The target is a flavin reductase family protein from an Alphaproteobacteria bacterium. The site includes a charged helix bearing R10 and R13, a largely nonpolar patch around T39, F155 and Y160, and loops carrying T60, K92 and K93. The binder has 72 residues and three helices. All structures and binding effects described here are computed predictions, not measurements.

Target sequence: MTDQPAIDSRAYRDTLGRMPTGVTIITTCNEAGERAGATVGSFTSLSLDPPLVQFSLDKTAICHPQFVESSHFAINVLAEDQTDLSGVFASKKDRPWDELSLIAGEKSAAPLLAGCVAYIECAHEATYPGGDHDIFVGRVLSLRIEGLDRRPLLFFGGAYHRLDTDVIA

Starting binder: SEEEEESKELKEELEEELEDLKEYYEERGLLEDEKAKDIIEEFEEKLEEAEKRGKLTREEFNNIIAQRMFMQ

Predicted starting complex, target first:
Amino acid sequence: MTDQPAIDSRAYRDTLGRMPTGVTIITTCNEAGERAGATVGSFTSLSLDPPLVQFSLDKTAICHPQFVESSHFAINVLAEDQTDLSGVFASKKDRPWDELSLIAGEKSAAPLLAGCVAYIECAHEATYPGGDHDIFVGRVLSLRIEGLDRRPLLFFGGAYHRLDTDVIA
Amino acid sequence: SEEEEESKELKEELEEELEDLKEYYEERGLLEDEKAKDIIEEFEEKLEEAEKRGKLTREEFNNIIAQRMFMQ
């Protein structure tokens, strides 16, 4: 028996949204060349030695089985001008892969999305359960920073933001 | 004006996104799931707020779509 009241889903999201994040799109492909990708705000570092990163993905997401089965994936760190791309990969619609500008990875077959701030290519190290999500751990194979003058896309308070370059006002 | 035309198109697109979300849950038998219902309700509220303002900008549209990050 549980005597504790359920945590309200909206309160959970509103509260967690007070913590600013970057925005990433995780991408992969299978041996048949079929691509998958999803926008997530859950990406974070995990370990320096070995070099590990992590993200979580809802078990009901259309692309979830493709990530479970993946041998590799890439983290595409979005730039401030990529809000439309973020929306495409957050939707339930088919991804317009043929219309997107893709670049080749250095250490994996995962498609990289042009224009990002940085790319992290990973081997799929492990997957762990996390409630209604699974936690994906990647072992870093390649790190690349694109243009030191590219500015990141931020998410805070339920909205996209740009990084201020001068001072905190 | 161009802003009024774009706003109308964005509202139509947002309504389409809501219907896609409902279909997504319906196909999976999740329409009665409390998490799914909360998500749909929040989306509907955001759409209503945009309609009450009378104009929807690309920035506001993008922010509403961004709420779906927590659904993934």
């Amino acid at each position: 028996m549980t005597d504790q009241p359920a945590i309200d889903s909206r309160a959970y999201r509103d509260t967690l949204g007070r913590m600013p994040t970057g925005v990433t799109i995780i991408t992969t492909c299978n041996e048949a060349g079929e691509r998958a990708g999803a926008t997530v705000g859950s990406f974070t570092s995990l370990s320096l030695d070995p070099p590990l990163v992590q993200f979580s993905l809802d078990k009901t997401a259309i692309c979830h089985p493709q990530f479970v089965e993946s041998s590799h994936f890439a983290i595409n760190v979005l730039a401030e001008d990529q809000t439309d791309l973020s929306g495409v990969f957050a939707s339930k619609k088919d991804r317009p892969w043929d219309e997107l500008s893709l670049i080749a990875g250095e250490k994996s077959a995962a498609p990289l999305l042009a224009g990002c701030v940085a790319y992290i290519e990973c081997a799929h190290e492990a997957t762990y359960p996390g409630g209604d999500h699974d936690i994906f751990v990647g072992r870093v194979l390649s790190l690349r920073i694109e243009g030191l003058d590219r500015r990141p896309l931020l998410f805070f308070g339920g909205a996209y933001h740009r990084l201020d370059t001068d001072v905190i006002a | 004006s161009e802003e009024e035309e774009e706003s109308k198109e964005l509202k139509e697109e947002l309504e389409e996104e809501l219907e896609d979300l409902k279909e997504y849950y319906e196909e999976r038998g999740l329409l009665e799931d409390e998490k799914a219902k909360d998500i749909i309700e929040e989306f509907e509220e955001k759409l209503e707020e945009a309609e009450k303002r009378g104009k929807l900008t690309r920035e506001e549209f993008n922010n509403i779509i961004a709420q779906r990050m927590f659904m993934q």

Each mutant is built on and compared with the incumbent, the best design so far. Residues belong to the binder unless assigned to the target.

## Mutant 1

Q67V, M69Y and Q72Y alter the C-terminal end. Q67 hydrogen-bonds to target G158, M69 packs against target V23, T39 and F155, and Q72 bonds to the target backbone at T39, D58 and F89. Given these mutations, predicted binding stays level, and the incumbent stands. Y69 meets target T39 and A90, while V67 and Y72 make little contact. New contacts between D38 and target R10 may offset the losses.

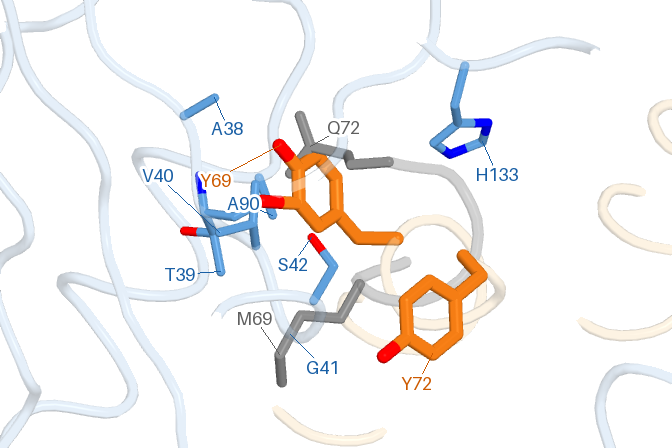
Q72Y and M69Y near target T39, A90 and H133, with the old binder overlaid on the new pose (old side chains gray, new orange, target blue). Only one of the repeated predictions is pictured each time, with dashes for its possible hydrogen bonds; some don't hold up in repeat predictions, and the text doesn't count them.

## Mutant 2

E17D shortens a salt-bridge partner of target K93, while N63R and A66S replace residues lying against target Y160. Carrying these, the binder is predicted to bind worse than the incumbent. No reliable pose emerges, so the cause cannot be traced.

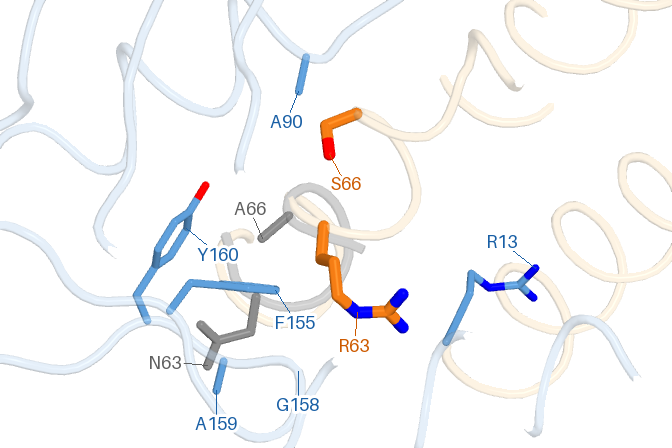
A66S and N63R, overlaid on the earlier pose, near target F155, A159 and Y160.

## Mutant 3

A66G, Q67E and Q72N replace the alanine against target F155 and Y160 and both backbone-binding glutamines. The modeled effect is a large improvement, and all three are carried forward. G66 only grazes the aromatic rings, E67 packs against target F155 and G158, and N72 bonds with target T39 and H133. Smaller residues at 66 and 72 may let the helix seat better, though no mutation is isolated.

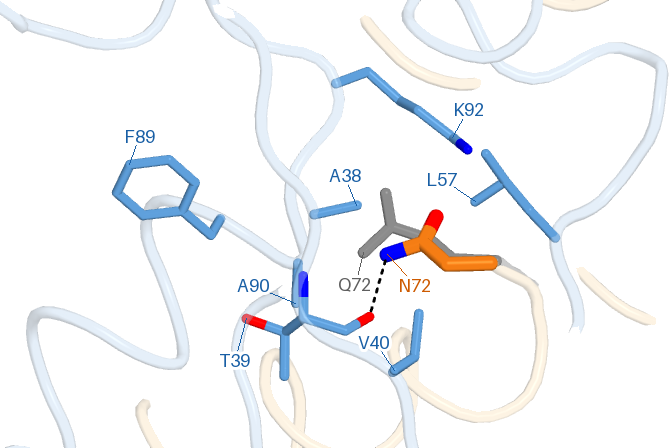
Q72N among target A38, T39, F89 and A90.

## Mutant 4

D20R, M69W and N72S replace an aspartate grazing target K93, the methionine in the nonpolar patch, and the asparagine bonded to target T39. The set counts as a loss for predicted binding and is discarded. W69 still packs extensively, but S72 loses the hydrogen bonds. R20 puts positive charge beside target K93, whose salt bridges with E16 and E17 disappear. Either change could be costly.

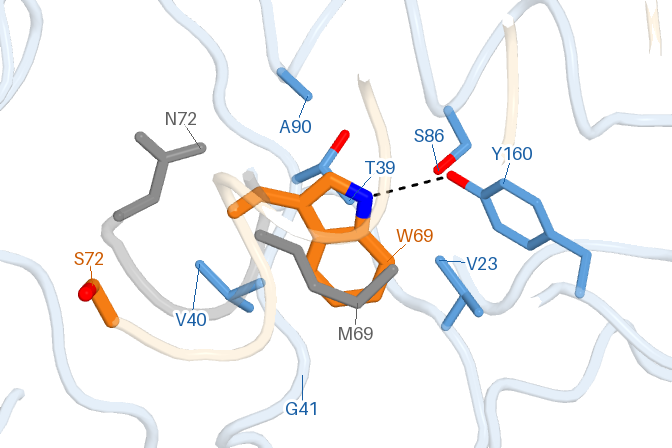
M69W and N72S near target V23, T39 and Y160.

## Mutant 5

R68M replaces an arginine that touches target A90 and K92, and F70W enlarges the ring against target R13 and L16. Predicted binding is better than the incumbent's, and both are kept. M68 packs against target A90 and S91, W70 retains the ring's partners, and E67 gains a salt bridge to target R13. Relief of repulsion from target K92 plausibly contributes, as may the broader ring.

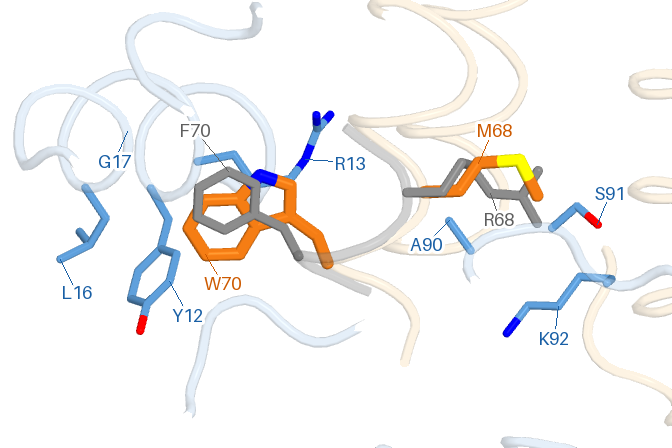
F70W and R68M near target R13, L16, A90 and K92.

## Mutant 6

R28H, G66V and M68I replace residues that graze target T60, graze target F155 and Y160, and pack against target A90 and S91, respectively. In the model, binding moves sharply downward, and the incumbent stands. V66 now contacts the aromatic rings, but the pose shifts and H28 and I68 lack stable contacts. Branched side chains may fit this part of helix 3 poorly.

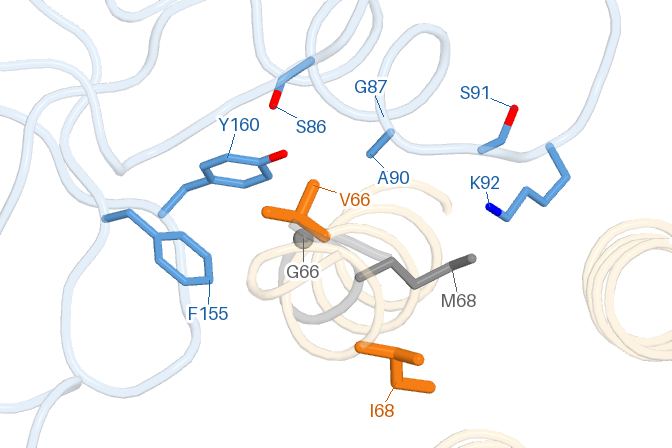
G66V and M68I near target A90, S91, F155 and Y160.

## Mutant 7

E15K and E34N change residues without stable target contacts, and L21I changes one packed against target K92. Given these, expected binding is essentially unchanged, and none is kept. I21 loses the lysine contact, while Y24 and R28 gain hydrogen bonds to target T60, perhaps in compensation.

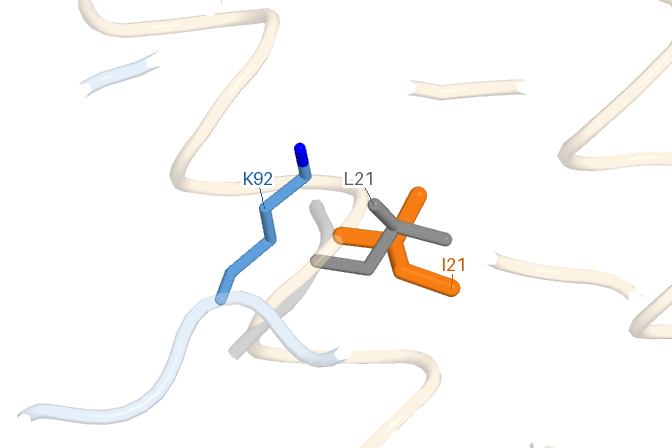
L21I beside target K92.

## Mutant 8

Y24I, D38N and E42V replace polar contacts. Y24 bonds to the target backbone at T60 and I62, D38 to target S9 and R10, and E42 pairs with target R10 and R13. Carrying these, the binder is predicted to bind far worse, and the mutant is discarded. I24 keeps only its packing against target K92, and N38 and V42 scarcely reach the target. Losing the tyrosine hydroxyl and the acids facing the arginines is the likely cause.

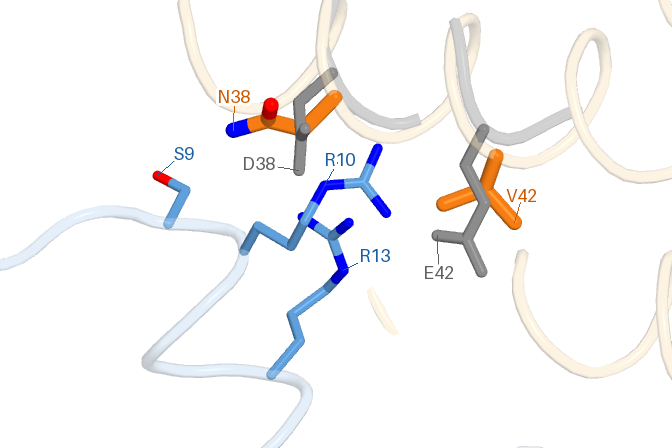
D38N and E42V opposite target S9, R10 and R13.

## Mutant 9

K22L changes a residue with no stable target contact, and I65M one resting on target G87. Modeled engagement is comparable to that of the incumbent, which stays. M65 reaches target S91 as M68 loses it, suggesting an even exchange.

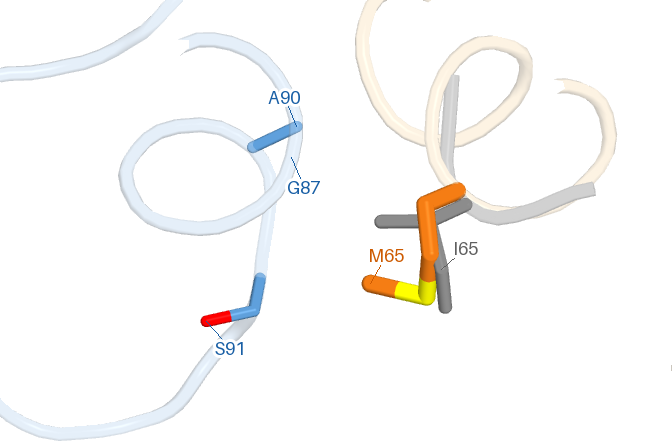
I65M near target G87, A90 and S91.

## Mutant 10

D38A, N62D and M69Y replace residues contacting target S9 and R10, target T83 and Y160, and the nonpolar patch, respectively. The combination is unfavorable for predicted binding and is dropped. D62 keeps its partners, but the alanine at 38 loses its own. Y69 leaves the patch for target A90, S91 and K92, apparently displacing M68. Since M69Y also appears in the neutral mutant 1, it may not be the sole cause.

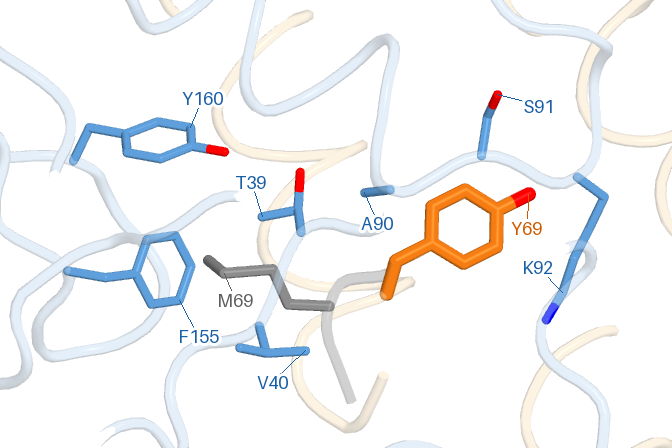
M69Y among target T39, A90, K92 and F155.

## Mutant 11

K37R, E41I and F43I change helix 2 residues that have no stable target contact. Computed binding is better than the incumbent's, and all three are carried forward. The new residues also stay clear of the target, although Y24 gains a hydrogen bond to target T60. The contacts do not explain the gain, which may arise within the binder's fold.

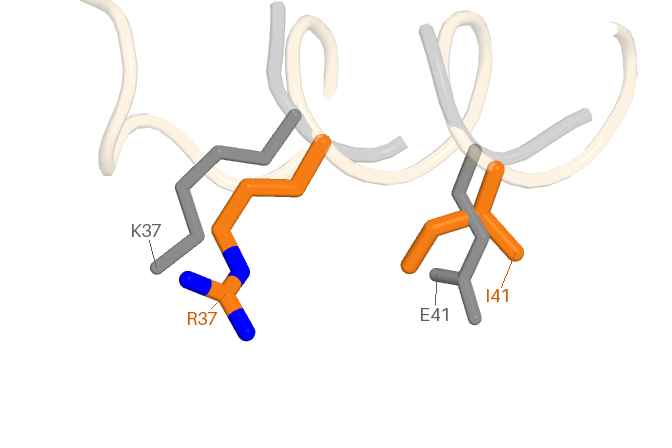
E41I and K37R, with no target residue close enough to draw.

## Mutant 12

E15K and K22L alter residues away from the interface, and R28N one that brushes target T60 and I62. Modeled binding moves downward, so the incumbent remains. None of the new residues holds a contact. The E16 salt bridge to target K93 and a Y24 bond to target T60 are lost, suggesting an indirect effect on helix 1.

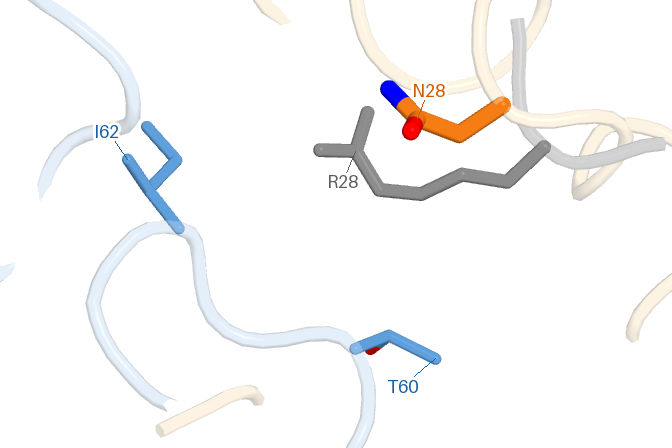
R28N near target T60 and I62.

## Mutant 13

K22L and E60S change noncontacting residues, and I65M again replaces the contact with target G87. Given these, predicted binding drops steeply, and the mutant is discarded. M65 moves to target S91, and D38 loses its hold on target R10. K22L and I65M were neutral together in mutant 9, so E60S or the altered helix 2 may account for the difference.

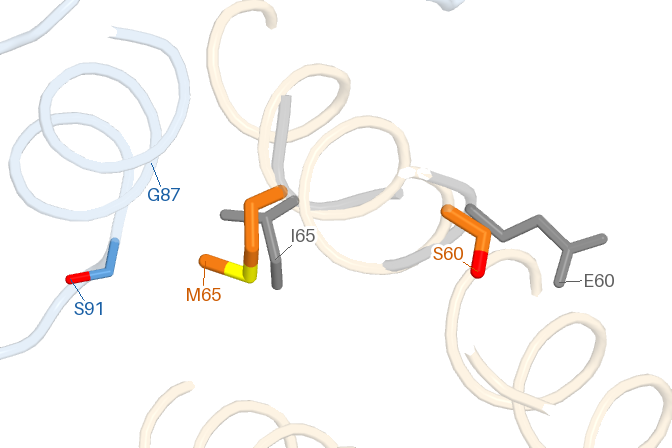
I65M and E60S, with target G87 and S91.

## Mutant 14

K22L is paired with L30Q, which replaces a loop leucine packed against target T60. Carrying both, the binder is expected to bind worse than the incumbent, which stays. Q30 only skims target T60, and Y24 loses a bond to it. Leucine may help position this edge of the interface.

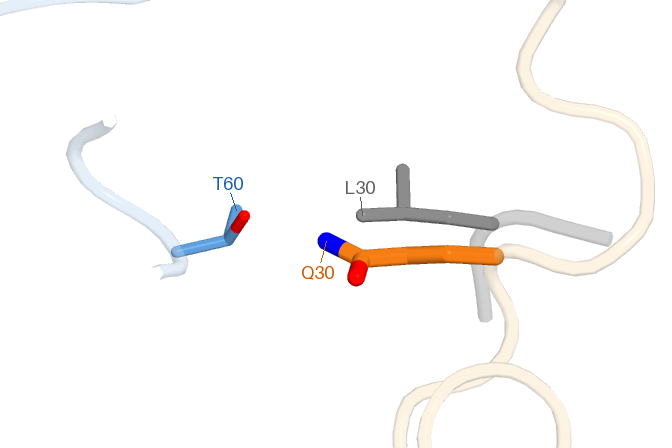
L30Q beside target T60.

## Mutant 15

L30Q and I65M replace the residues against target T60 and G87. Predicted engagement is greatly reduced, and neither is kept. Q30 still touches target T60 and M65 meets target S91, but the pose shifts and helix 1 loses contacts with target K92 and K93. The two mutations may jointly disturb how the binder sits.

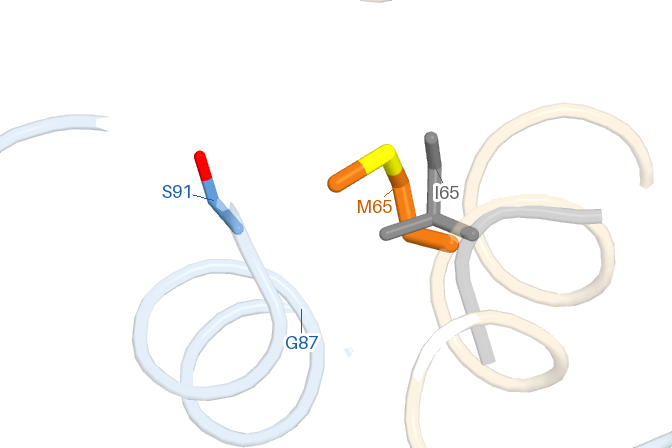
I65M near target G87 and S91.

## Mutant 16

K22L and L30Q, at the target T60 contact, are joined by D33P. Neither K22 nor D33 has a stable target contact. The set is a loss for predicted binding and is dropped. As in mutant 14, Q30 makes little contact and Y24 loses a bond to target T60, so proline offers no evident rescue.

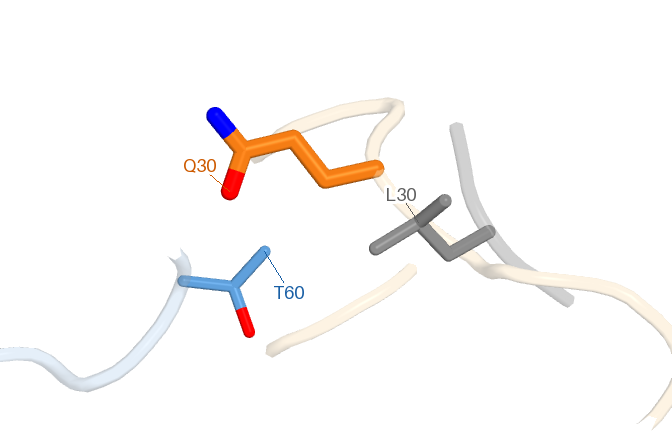
L30Q next to target T60.

## Final design and target preferences

The best design is mutant 11, carrying K37R, E41I, F43I, A66G, Q67E, R68M, F70W and Q72N. It is predicted to bind far better than the starting binder, with a confidently modeled interface.

Final binder: SEEEEESKELKEELEEELEDLKEYYEERGLLEDEKARDIIIEIEEKLEEAEKRGKLTREEFNNIIGEMMWMN

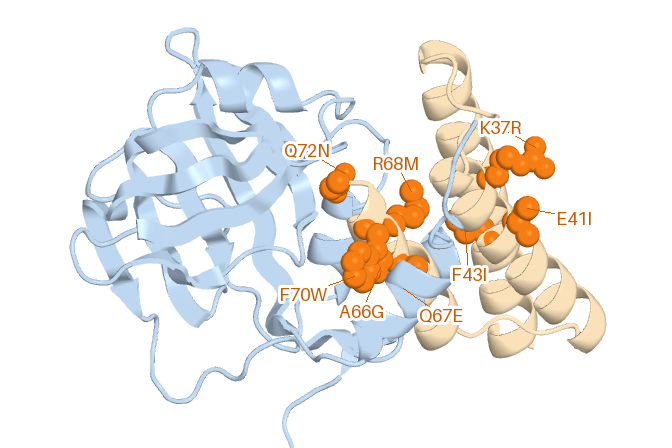
The final complex, with the target pale blue, the binder pale orange and side chains differing from the start as orange spheres.

Because mutations were tested in groups, individual preferences are inferences. At the C-terminal end, the predictions favor glycine at 66, flexible methionines at 68 and 69, a large aromatic at 70 against target R13 and L16, and asparagine at 72 to bond with the target backbone. They favor acidic residues toward the target's positive charges: E16 and E17 for target K93, and D38, E42, E45 and E67 for target R10 and R13. K35 complements target D58 and D132, while Y24 and L30 hold the loop at target T60.

The predictions argue against positive charge beside target K92 and K93, larger residues at 66, and loss of the polar groups at 24, 38 and 42. Aromatics at 69 and methionine at 65 appear in no improved design, and every mutant with glutamine at 30 is predicted to bind worse.